Client: My target is an SCP2 domain-containing protein from Actinomycetes: MTPAVLRDLVNADEALVRRGRLVRGTVRIDVGGERWYLTIEQGRIAEAGTEVPGGAQTRLSLSAGQEEWDAFWEAEPRPGHHDLMALLRRRVLTVEGDTHLFMSHLRYIKDVLEKPRSVATRRIPS

My starting antibody Fv is: VH: EVQLVESGAEVKKPGSSVKVSCMASGGKIEHHVNSWVRQAPGQGLEWMGGIFPFLDDTNYAQKFQGRVTITADASTSTVYMELSSLRSEDTAVYYCARGLSTKVIRGVAGPLGVWGQGTTVTVSS VL: QSALTQPASLSGSPGQSITISCSGSSSDFGGDADFSWYQQHPGKAPKLIIYDNTKRPSGVSDRLSGSKSGTTASLTISGLQAEDEADYYCSSEDSSNRRVFGGGTKLTVL

Backbone model:
Amino acid sequence: MTPAVLRDLVNADEALVRRGRLVRGTVRIDVGGERWYLTIEQGRIAEAGTEVPGGAQTRLSLSAGQEEWDAFWEAEPRPGHHDLMALLRRRVLTVEGDTHLFMSHLRYIKDVLEKPRSVATRRIPS
Amino acid sequence: EVQLVESGAEVKKPGSSVKVSCMASGGKIEHHVNSWVRQAPGQGLEWMGGIFPFLDDTNYAQKFQGRVTITADASTSTVYMELSSLRSEDTAVYYCARGLSTKVIRGVAGPLGVWGQGTTVTVSS
Amino acid sequence: QSALTQPASLSGSPGQSITISCSGSSSDFGGDADFSWYQQHPGKAPKLIIYDNTKRPSGVSDRLSGSKSGTTASLTISGLQAEDEADYYCSSEDSSNRRVFGGGTKLTVL
């Protein structure tokens, strides 16, 4: 999973883009040691990458370890790994910055961050 | 700018319960950590517990586990603390406090930025 | 007894600097604990003066500064004034995500 793939998955879902029509600004996702920057314009991800976007302050960051994101992005994640709120209650996710943006647009942010599940490889028992 | 206004003083008998209210003058209470801290006469501050409704997260100090219940009613912007099985050593001022809301989502134990005026609860036979 | 230890009282003269210590164990708070400090004047509610070890809320004088080394936090008040006479409490979140207050320090300005 890369920021560019996430952008394409989100932007291909027009219902999701409309749900986020009031969301704008740059959001940082810390995936272990790697930083993803998503510049959102009215729900559409205009830029996605690992480089700090020019001229814009990051409004919000969501940080968790690689292993927590790996578990969260499984096609069928286990209880406690399935929902951003569970990650917050377990203290393995930190949300920092414009927390009003996060709390007011929680459904949109959840749906964006769950998009990697749509291309996750299902583990098949041997 | 946000003010926390607590309910009035109470006099209680041992073995009874008390329920103190804390009404916020602004902001959605569900988006904030809401805590209760007490102070017995001449004593220090003692955290009792808190609630963060957005996370559905409630925690209590071990000393009060089983006797304290903290709840929130978003429709009235009011947080409640109920303490049961009262004893004379529960005589104290009970403060509600609001956690810092601006930069980090933390659990119910975050730093306490805004405080109510305090509610005196006296437990006497 | 609180898991955070403060001196019970301290005194200083106007214009002096004074430092209030606050010590906890790494088993109770860990090496990355964040400390906050509260000032309480007689008959008043506590007021947050330092959070996240070193940060001041808006409206708190820059004469007040916080620092941390391991699980020991310090509050320094420079240029002591009469209005600094109050009770001071340190606080941190323990390993069970519960807030703990120190026993408090009564500061007298002589």
């Amino acid at each position: 999973m890369t920021p560019a793939v996430l952008r394409d998955l989100v932007n291909a879902d027009e219902a999701l883009v409309r749900r986020g029509r009031l969301v704008r600004g740059t959001v940082r996702i810390d995936v272990g040691g790697e930083r993803w920057y998503l510049t959102i314009e009215q729900g559409r991800i205009a830029e996605a990458g690992t480089e700090v976007p020019g001229g814009a302050q990051t409004r919000l960051s969501l940080s968790a370890g690689q292993e927590e994101w790996d578990a969260f992005w499984e096609a069928e994640p286990r209880p406690g790994h399935h929902d951003l709120m569970a990650l917050l209650r377990r203290r393995v996710l930190t949300v920092e910055g414009d927390t009003h943006l996060f709390m007011s647009h929680l459904r949109y942010i959840k749906d964006v961050l769950e998009k990697p599940r749509s291309v996750a490889t299902r583990r098949i028992p041997s | 700018e946000v003010q926390l206004v607590e309910s009035g003083a109470e006099v209680k008998k041992p073995g009874s319960s008390v329920k103190v209210s804390c009404m916020a003058s602004g902001g959605k209470i569900e988006h904030h950590v809401n805590s209760w801290v007490r102070q017995a006469p001449g004593q220090g501050l003692e955290w009792m517990g808190g609630i963060f409704p957005f996370l559905d997260d409630t925690n209590y100090a071990q000393k009060f586990q089983g006797r304290v219940t903290i709840t929130a009613d978003a429709s009235t912007s009011t947080v409640y603390m109920e303490l049961s099985s009262l004893r004379s050593e529960d005589t104290a001022v009970y403060y509600c406090a609001r956690g810092l809301s601006t930069k980090v989502i933390r659990g119910v134990a975050g730093p306490l930025g805004v405080w109510g005026q305090g509610t005196t609860v006296t437990v006497s036979s | 007894q609180s898991a955070l230890t403060q001196p019970a009282s301290l005194s200083g003269s106007p214009g002096q600097s004074i430092t209030i210590s606050c010590s906890g164990s790494s088993s109770d708070f860990g090496g990355d604990a964040d400390f906050s400090w509260y000032q309480q004047h007689p008959g008043k509610a506590p007021k947050l003066i330092i959070y996240d070890n070193t940060k001041r809320p808006s409206g708190v004088s820059d004469r007040l500064s916080g620092s941390k080394s391991g699980t020991t936090a310090s509050l320094t008040i420079s240029g002591l004034q009469a209005e600094d006479e109050a009770d001071y409490y340190c606080s941190s979140e323990d390993s069970s995500n519960r807030r703990v207050f120190g026993g408090g320090t009564k500061l007298t300005v002589l």

How does it sit?

Consultant: Structures and binding changes here all come from computer prediction, with no laboratory measurement. Numbering is sequential along each chain; H: marks heavy, L: light, and unprefixed residues are the target's.

In CDR-H2, H:Phe54 rests on a hydrophobic helical patch of Met85, Phe102, Met103 and Leu106. CDR-H3 makes backbone hydrogen bonds along Val95 and Gly97, while CDR-H1 touches Met103.

Client: H:Leu55 packs on Leu88 and makes a backbone hydrogen bond to Arg89; H:Lys103 pairs backbones with Gly97. Do H:p.Leu55Gln and H:p.Lys103Asn reduce the hold?

Consultant: Yes, the predicted hold drops sharply, so the start remains the current lead. No reliable pose emerges. Losing a nonpolar neighbor for Leu88 may hurt, but the edits cannot be separated.

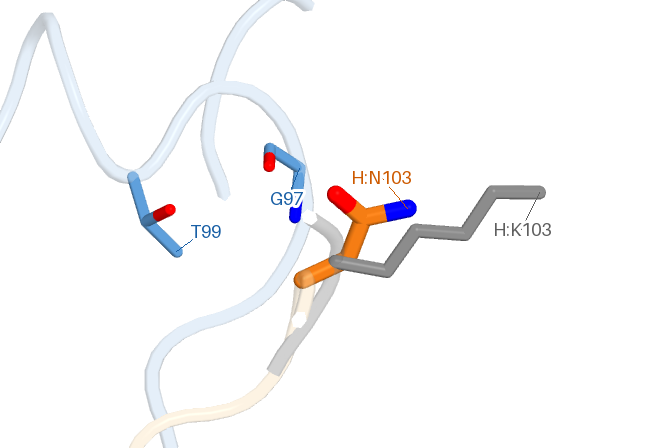
H:p.Lys103Asn beside Gly97 and Thr99, with the old side chain gray, the new orange and target residues blue. Each close-up shows one of several predicted models, with close polar atoms joined by dashes; the discussion ignores those that don't recur across predictions.

Client: H:Phe54 covers that patch, and H:Ile105 contacts Val95, Thr99 and Phe102. True or false: H:p.Phe54Ile with H:p.Ile105Trp binds less tightly.

Consultant: True, far less tightly in prediction, and both are dropped. The model cannot place this candidate confidently. Isoleucine may cover too little of the patch, or tryptophan may crowd its site.

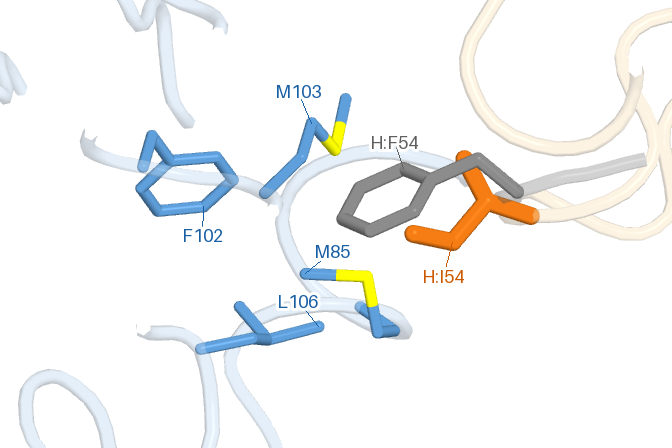
H:p.Phe54Ile with Met85, Phe102, Met103 and Leu106.

Client: H:His31 touches Met103, and H:Val104 touches Glu96. What would you anticipate from H:p.His31Phe with H:p.Val104Thr?

Consultant: A predicted improvement, making this the current lead. H:Phe31 reaches Ser104 as well as Met103, and H:Thr104 stays on Glu96. A nonpolar ring plausibly suits methionine, and a hydroxyl suits glutamate; either could help.

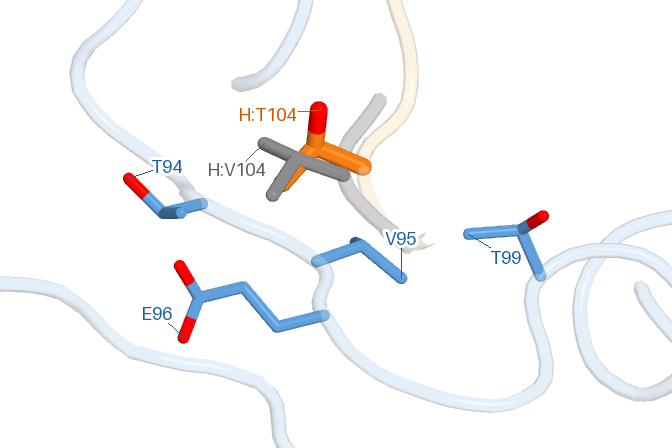
H:p.Val104Thr with Thr94, Val95, Glu96 and Thr99.

Client: H:His32 has no steady contact; H:Ile105 lies against Val95, Thr99 and Phe102. Do H:p.His32Tyr and H:p.Ile105Leu loosen the grip?

Consultant: No, the modelled grip is firmer, and both carry forward. H:Leu105 adds Met103, and H:Tyr32 and H:Phe31 now pack on His100. Together, the broader packing seems to outweigh a lost salt bridge between L:Glu93 and Arg91.

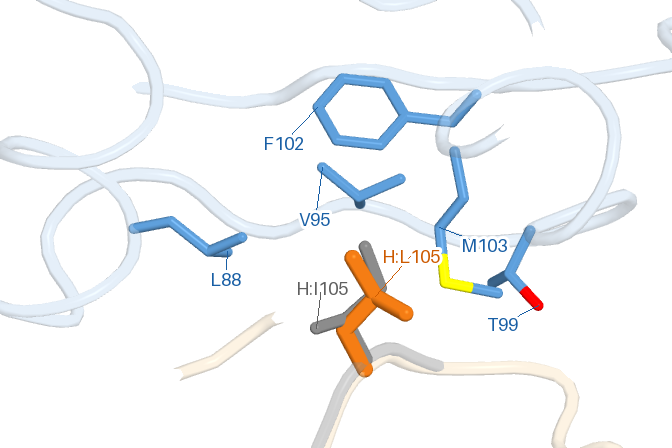
H:p.Ile105Leu with Leu88, Val95, Thr99, Phe102 and Met103.

Client: H:Phe52 packs on Met103, while H:Leu55 now only grazes Met85, Leu88 and Arg89. True or false: H:p.Phe52Tyr with H:p.Leu55Pro weakens binding.

Consultant: True, predicted binding falls steeply, and the current lead stands. Without a dependable pose, I can only suggest that proline distorts CDR-H2 or that the added hydroxyl fits poorly.

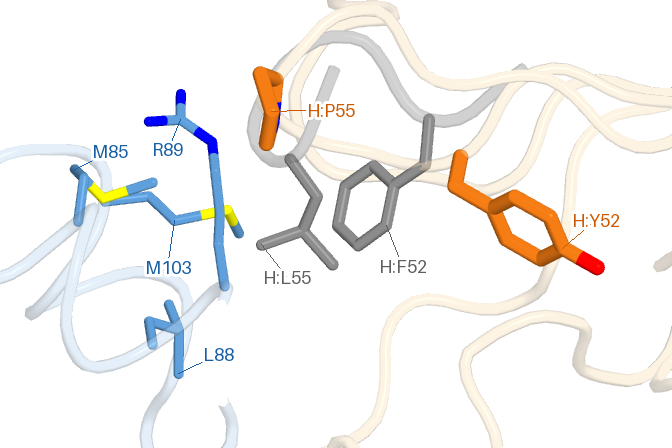
H:p.Leu55Pro and H:p.Phe52Tyr laid onto the earlier pose, with Met85, Leu88, Arg89 and Met103.

Client: Neither L:Gly31 nor L:Asn97 steadily touches the target. What would you expect from L:p.Gly31Asp with L:p.Asn97Asp?

Consultant: Essentially no computed change, so the current lead stays. Neither aspartate finds a partner, which probably explains it.

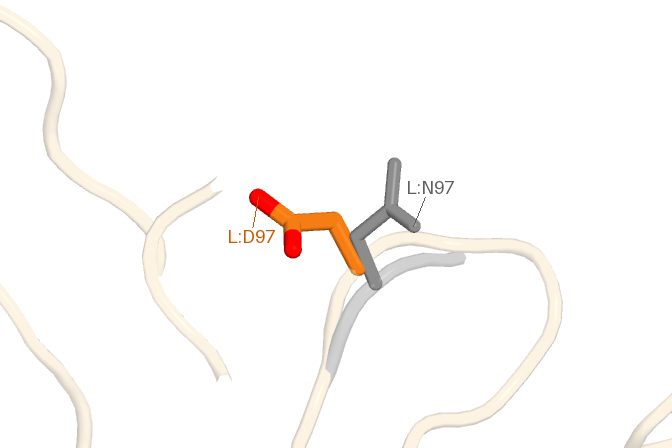
L:p.Asn97Asp, with no target residue close enough to draw.

Client: H:Phe31 meets His100, Met103 and Ser104; H:Leu105 meets Val95, Thr99, Phe102 and Met103. Do H:p.Phe31Asp and H:p.Leu105Gly reduce the hold?

Consultant: Yes, greatly in prediction, so neither is kept. The binder sits differently, with H:Asp31 on Arg89 and H:Gly105 brushing Asp83, Met85 and Lys110. Removing two hydrophobic side chains probably leaves too little to anchor the original pose.

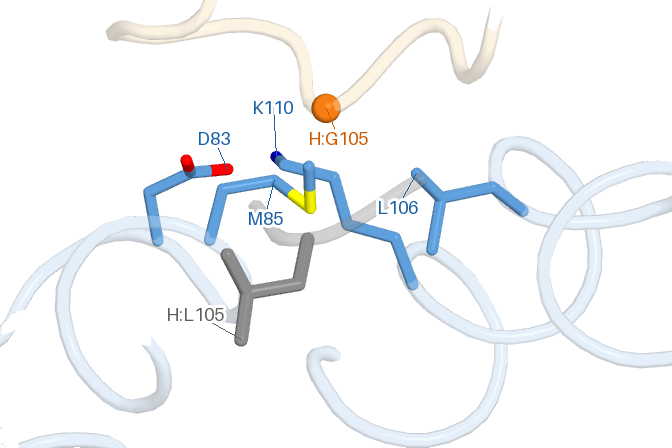
H:p.Leu105Gly, with the old binder laid onto the new pose, near Asp83, Met85, Leu106 and Lys110.

Client: H:Ser101 hydrogen-bonds to His100, and H:Leu55 and H:Leu105 sit as before. True or false: combining H:p.Leu55Phe, H:p.Ser101Leu and H:p.Leu105Val weakens binding.

Consultant: True, modelled binding is much weaker, and the current lead holds. H:Phe55 packs on Leu84, Met85 and Leu106, and H:Leu101 on Thr99, His100 and Met103. But the pose shifts: H:Phe54 loses Met85 and Phe102, and the shorter H:Val105 misses Phe102 and Met103. The new contacts apparently cannot replace that central packing.

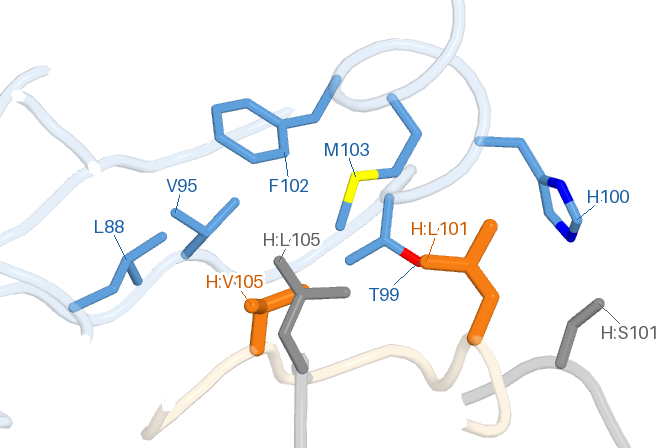
H:p.Leu105Val and H:p.Ser101Leu with Leu88, Val95, Thr99, His100, Phe102 and Met103.

Client: H:Phe54 occupies its hydrophobic patch, and H:Asp56 skims Arg89. What do you anticipate for H:p.Phe54Tyr with H:p.Asp56His?

Consultant: A large predicted decline, so both are discarded. In a shifted pose, H:Tyr54 hydrogen-bonds to Lys110 but loses Phe102 and Met103, while H:His56 has no lasting contact. The hydroxyl may draw the ring away from the patch, despite a new salt bridge between H:Asp57 and Arg89.

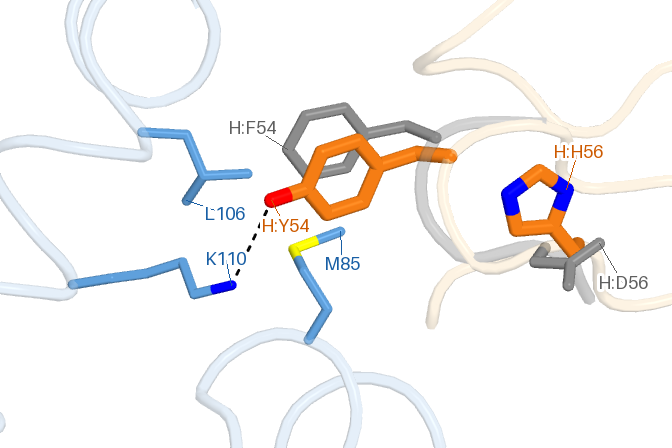
H:p.Phe54Tyr and H:p.Asp56His, with the old binder laid onto the new pose, near Met85, Leu106 and Lys110.

Client: H:Phe31 packs on His100, Met103 and Ser104; L:Gly30 has no steady contact. Do H:p.Phe31Trp and L:p.Gly30Ser loosen the grip?

Consultant: Yes, the computed grip weakens, and the current lead remains. H:Trp31 loses His100, perhaps because the larger ring fits less well. L:Ser30 stays out of contact, though L:Asn97 gains a hydrogen bond to Arg91.

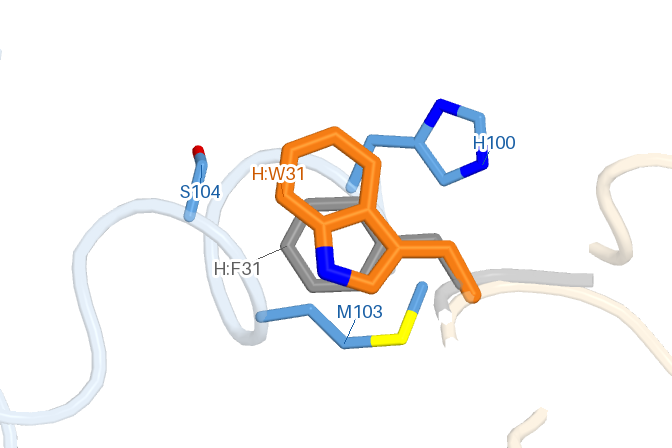
H:p.Phe31Trp with His100, Met103 and Ser104.

Client: H:Ser101 bonds to His100, and H:Leu105 fills the site by Val95 and Phe102. True or false: H:p.Ser101Tyr with H:p.Leu105Lys binds less tightly.

Consultant: True, by a wide predicted margin, so neither carries forward. The pose changes, putting H:Tyr101 on Gly97 and Asp98, and H:Lys105 by Thr94 and Glu96. Burying a charge in leucine's nonpolar site is probably costly, though tyrosine's bulk may contribute.

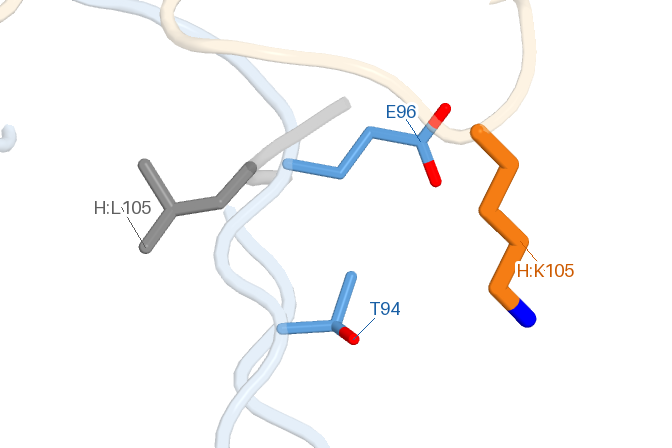
H:p.Leu105Lys, with the old binder laid onto the new pose, near Thr94 and Glu96.

Client: With H:Asp56 skimming Arg89 and H:Ser101 bonded to His100, what would H:p.Asp56Ser with H:p.Ser101Arg do?

Consultant: I expect a decline, leaving the current lead in place. H:Arg101 both bonds to and packs on His100, while H:Ser56 loses touch. Contacts alone don't explain this; removing a negative charge near Arg89 might matter.

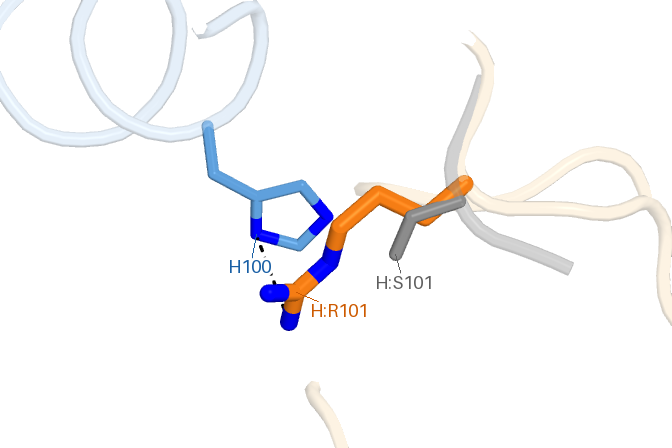
H:p.Ser101Arg with His100.

Client: H:Ser101 has that same bond; L:Asp32 and L:Asn97 lack steady contacts. Do H:p.Ser101Pro, L:p.Asp32Ser and L:p.Asn97Asp reduce the hold?

Consultant: No, the predicted hold becomes firmer, and all three enter the current lead. None of the new residues steadily touches the target, so the His100 bond seems dispensable. Proline might brace CDR-H3, but the contacts don't show the cause.

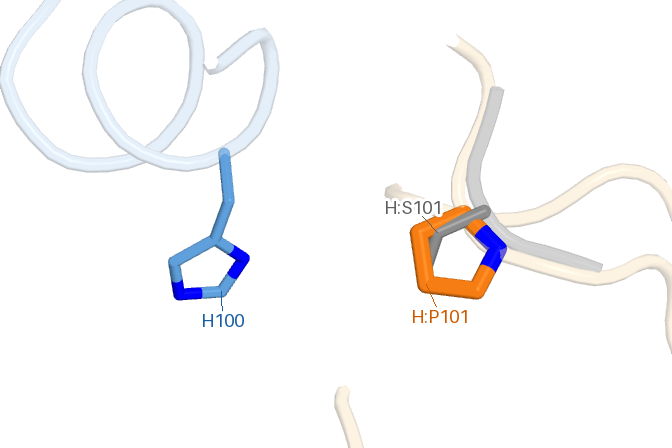
H:p.Ser101Pro with His100.

Client: H:Thr102 makes a backbone hydrogen bond to Thr99, and L:Gly31 has no steady contact. True or false: H:p.Thr102Ala with L:p.Gly31Asp weakens binding.

Consultant: False; it is predicted to bind more tightly, and both are kept. H:Ala102 retains the bond, which needs no threonine side chain, and L:Asp31 finds no partner. Why this helps is unclear from the contacts.

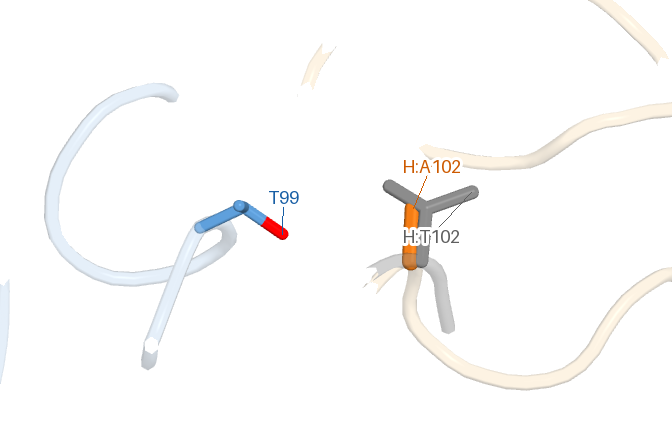
H:p.Thr102Ala with Thr99.

Client: Which design is best overall?

Consultant: That last candidate, with a confidently modelled interface and far better predicted binding than the start: VH: EVQLVESGAEVKKPGSSVKVSCMASGGKIEFYVNSWVRQAPGQGLEWMGGIFPFLDDTNYAQKFQGRVTITADASTSTVYMELSSLRSEDTAVYYCARGLPAKTLRGVAGPLGVWGQGTTVTVSS VL: QSALTQPASLSGSPGQSITISCSGSSSDFGDSADFSWYQQHPGKAPKLIIYDNTKRPSGVSDRLSGSKSGTTASLTISGLQAEDEADYYCSSEDSSDRRVFGGGTKLTVL

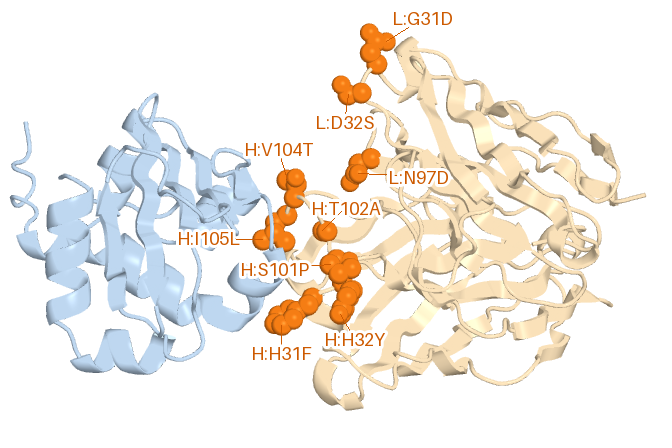
The final complex, target pale blue and binder pale orange, with side chains that differ from the start as orange spheres.

Client: What does this target want from a binder?

Consultant: The predictions favor close hydrophobic packing around Phe102 and Met103. That means H:Phe54 on the helical patch, H:Phe52 on Met103, and H:Leu105 reaching across Leu88, Val95, Thr99, Phe102 and Met103. Aromatic H:Phe31 and H:Tyr32 cover His100.

They also favor CDR-H3 backbone bonds from H:Ala102 to Thr99, H:Lys103 to Gly97 and H:Leu105 to Val95, with compact H:Pro101 nearby and H:Thr104 against Glu96. The light chain adds little direct contact.

Since edits always come in groups, individual blame is uncertain. Still, the predictions argue against replacing H:Phe54, H:Leu55 or H:Asp56, against tryptophan or aspartate at H:31, against large side chains at H:101, and against tiny, shortened, oversized or charged ones at H:105.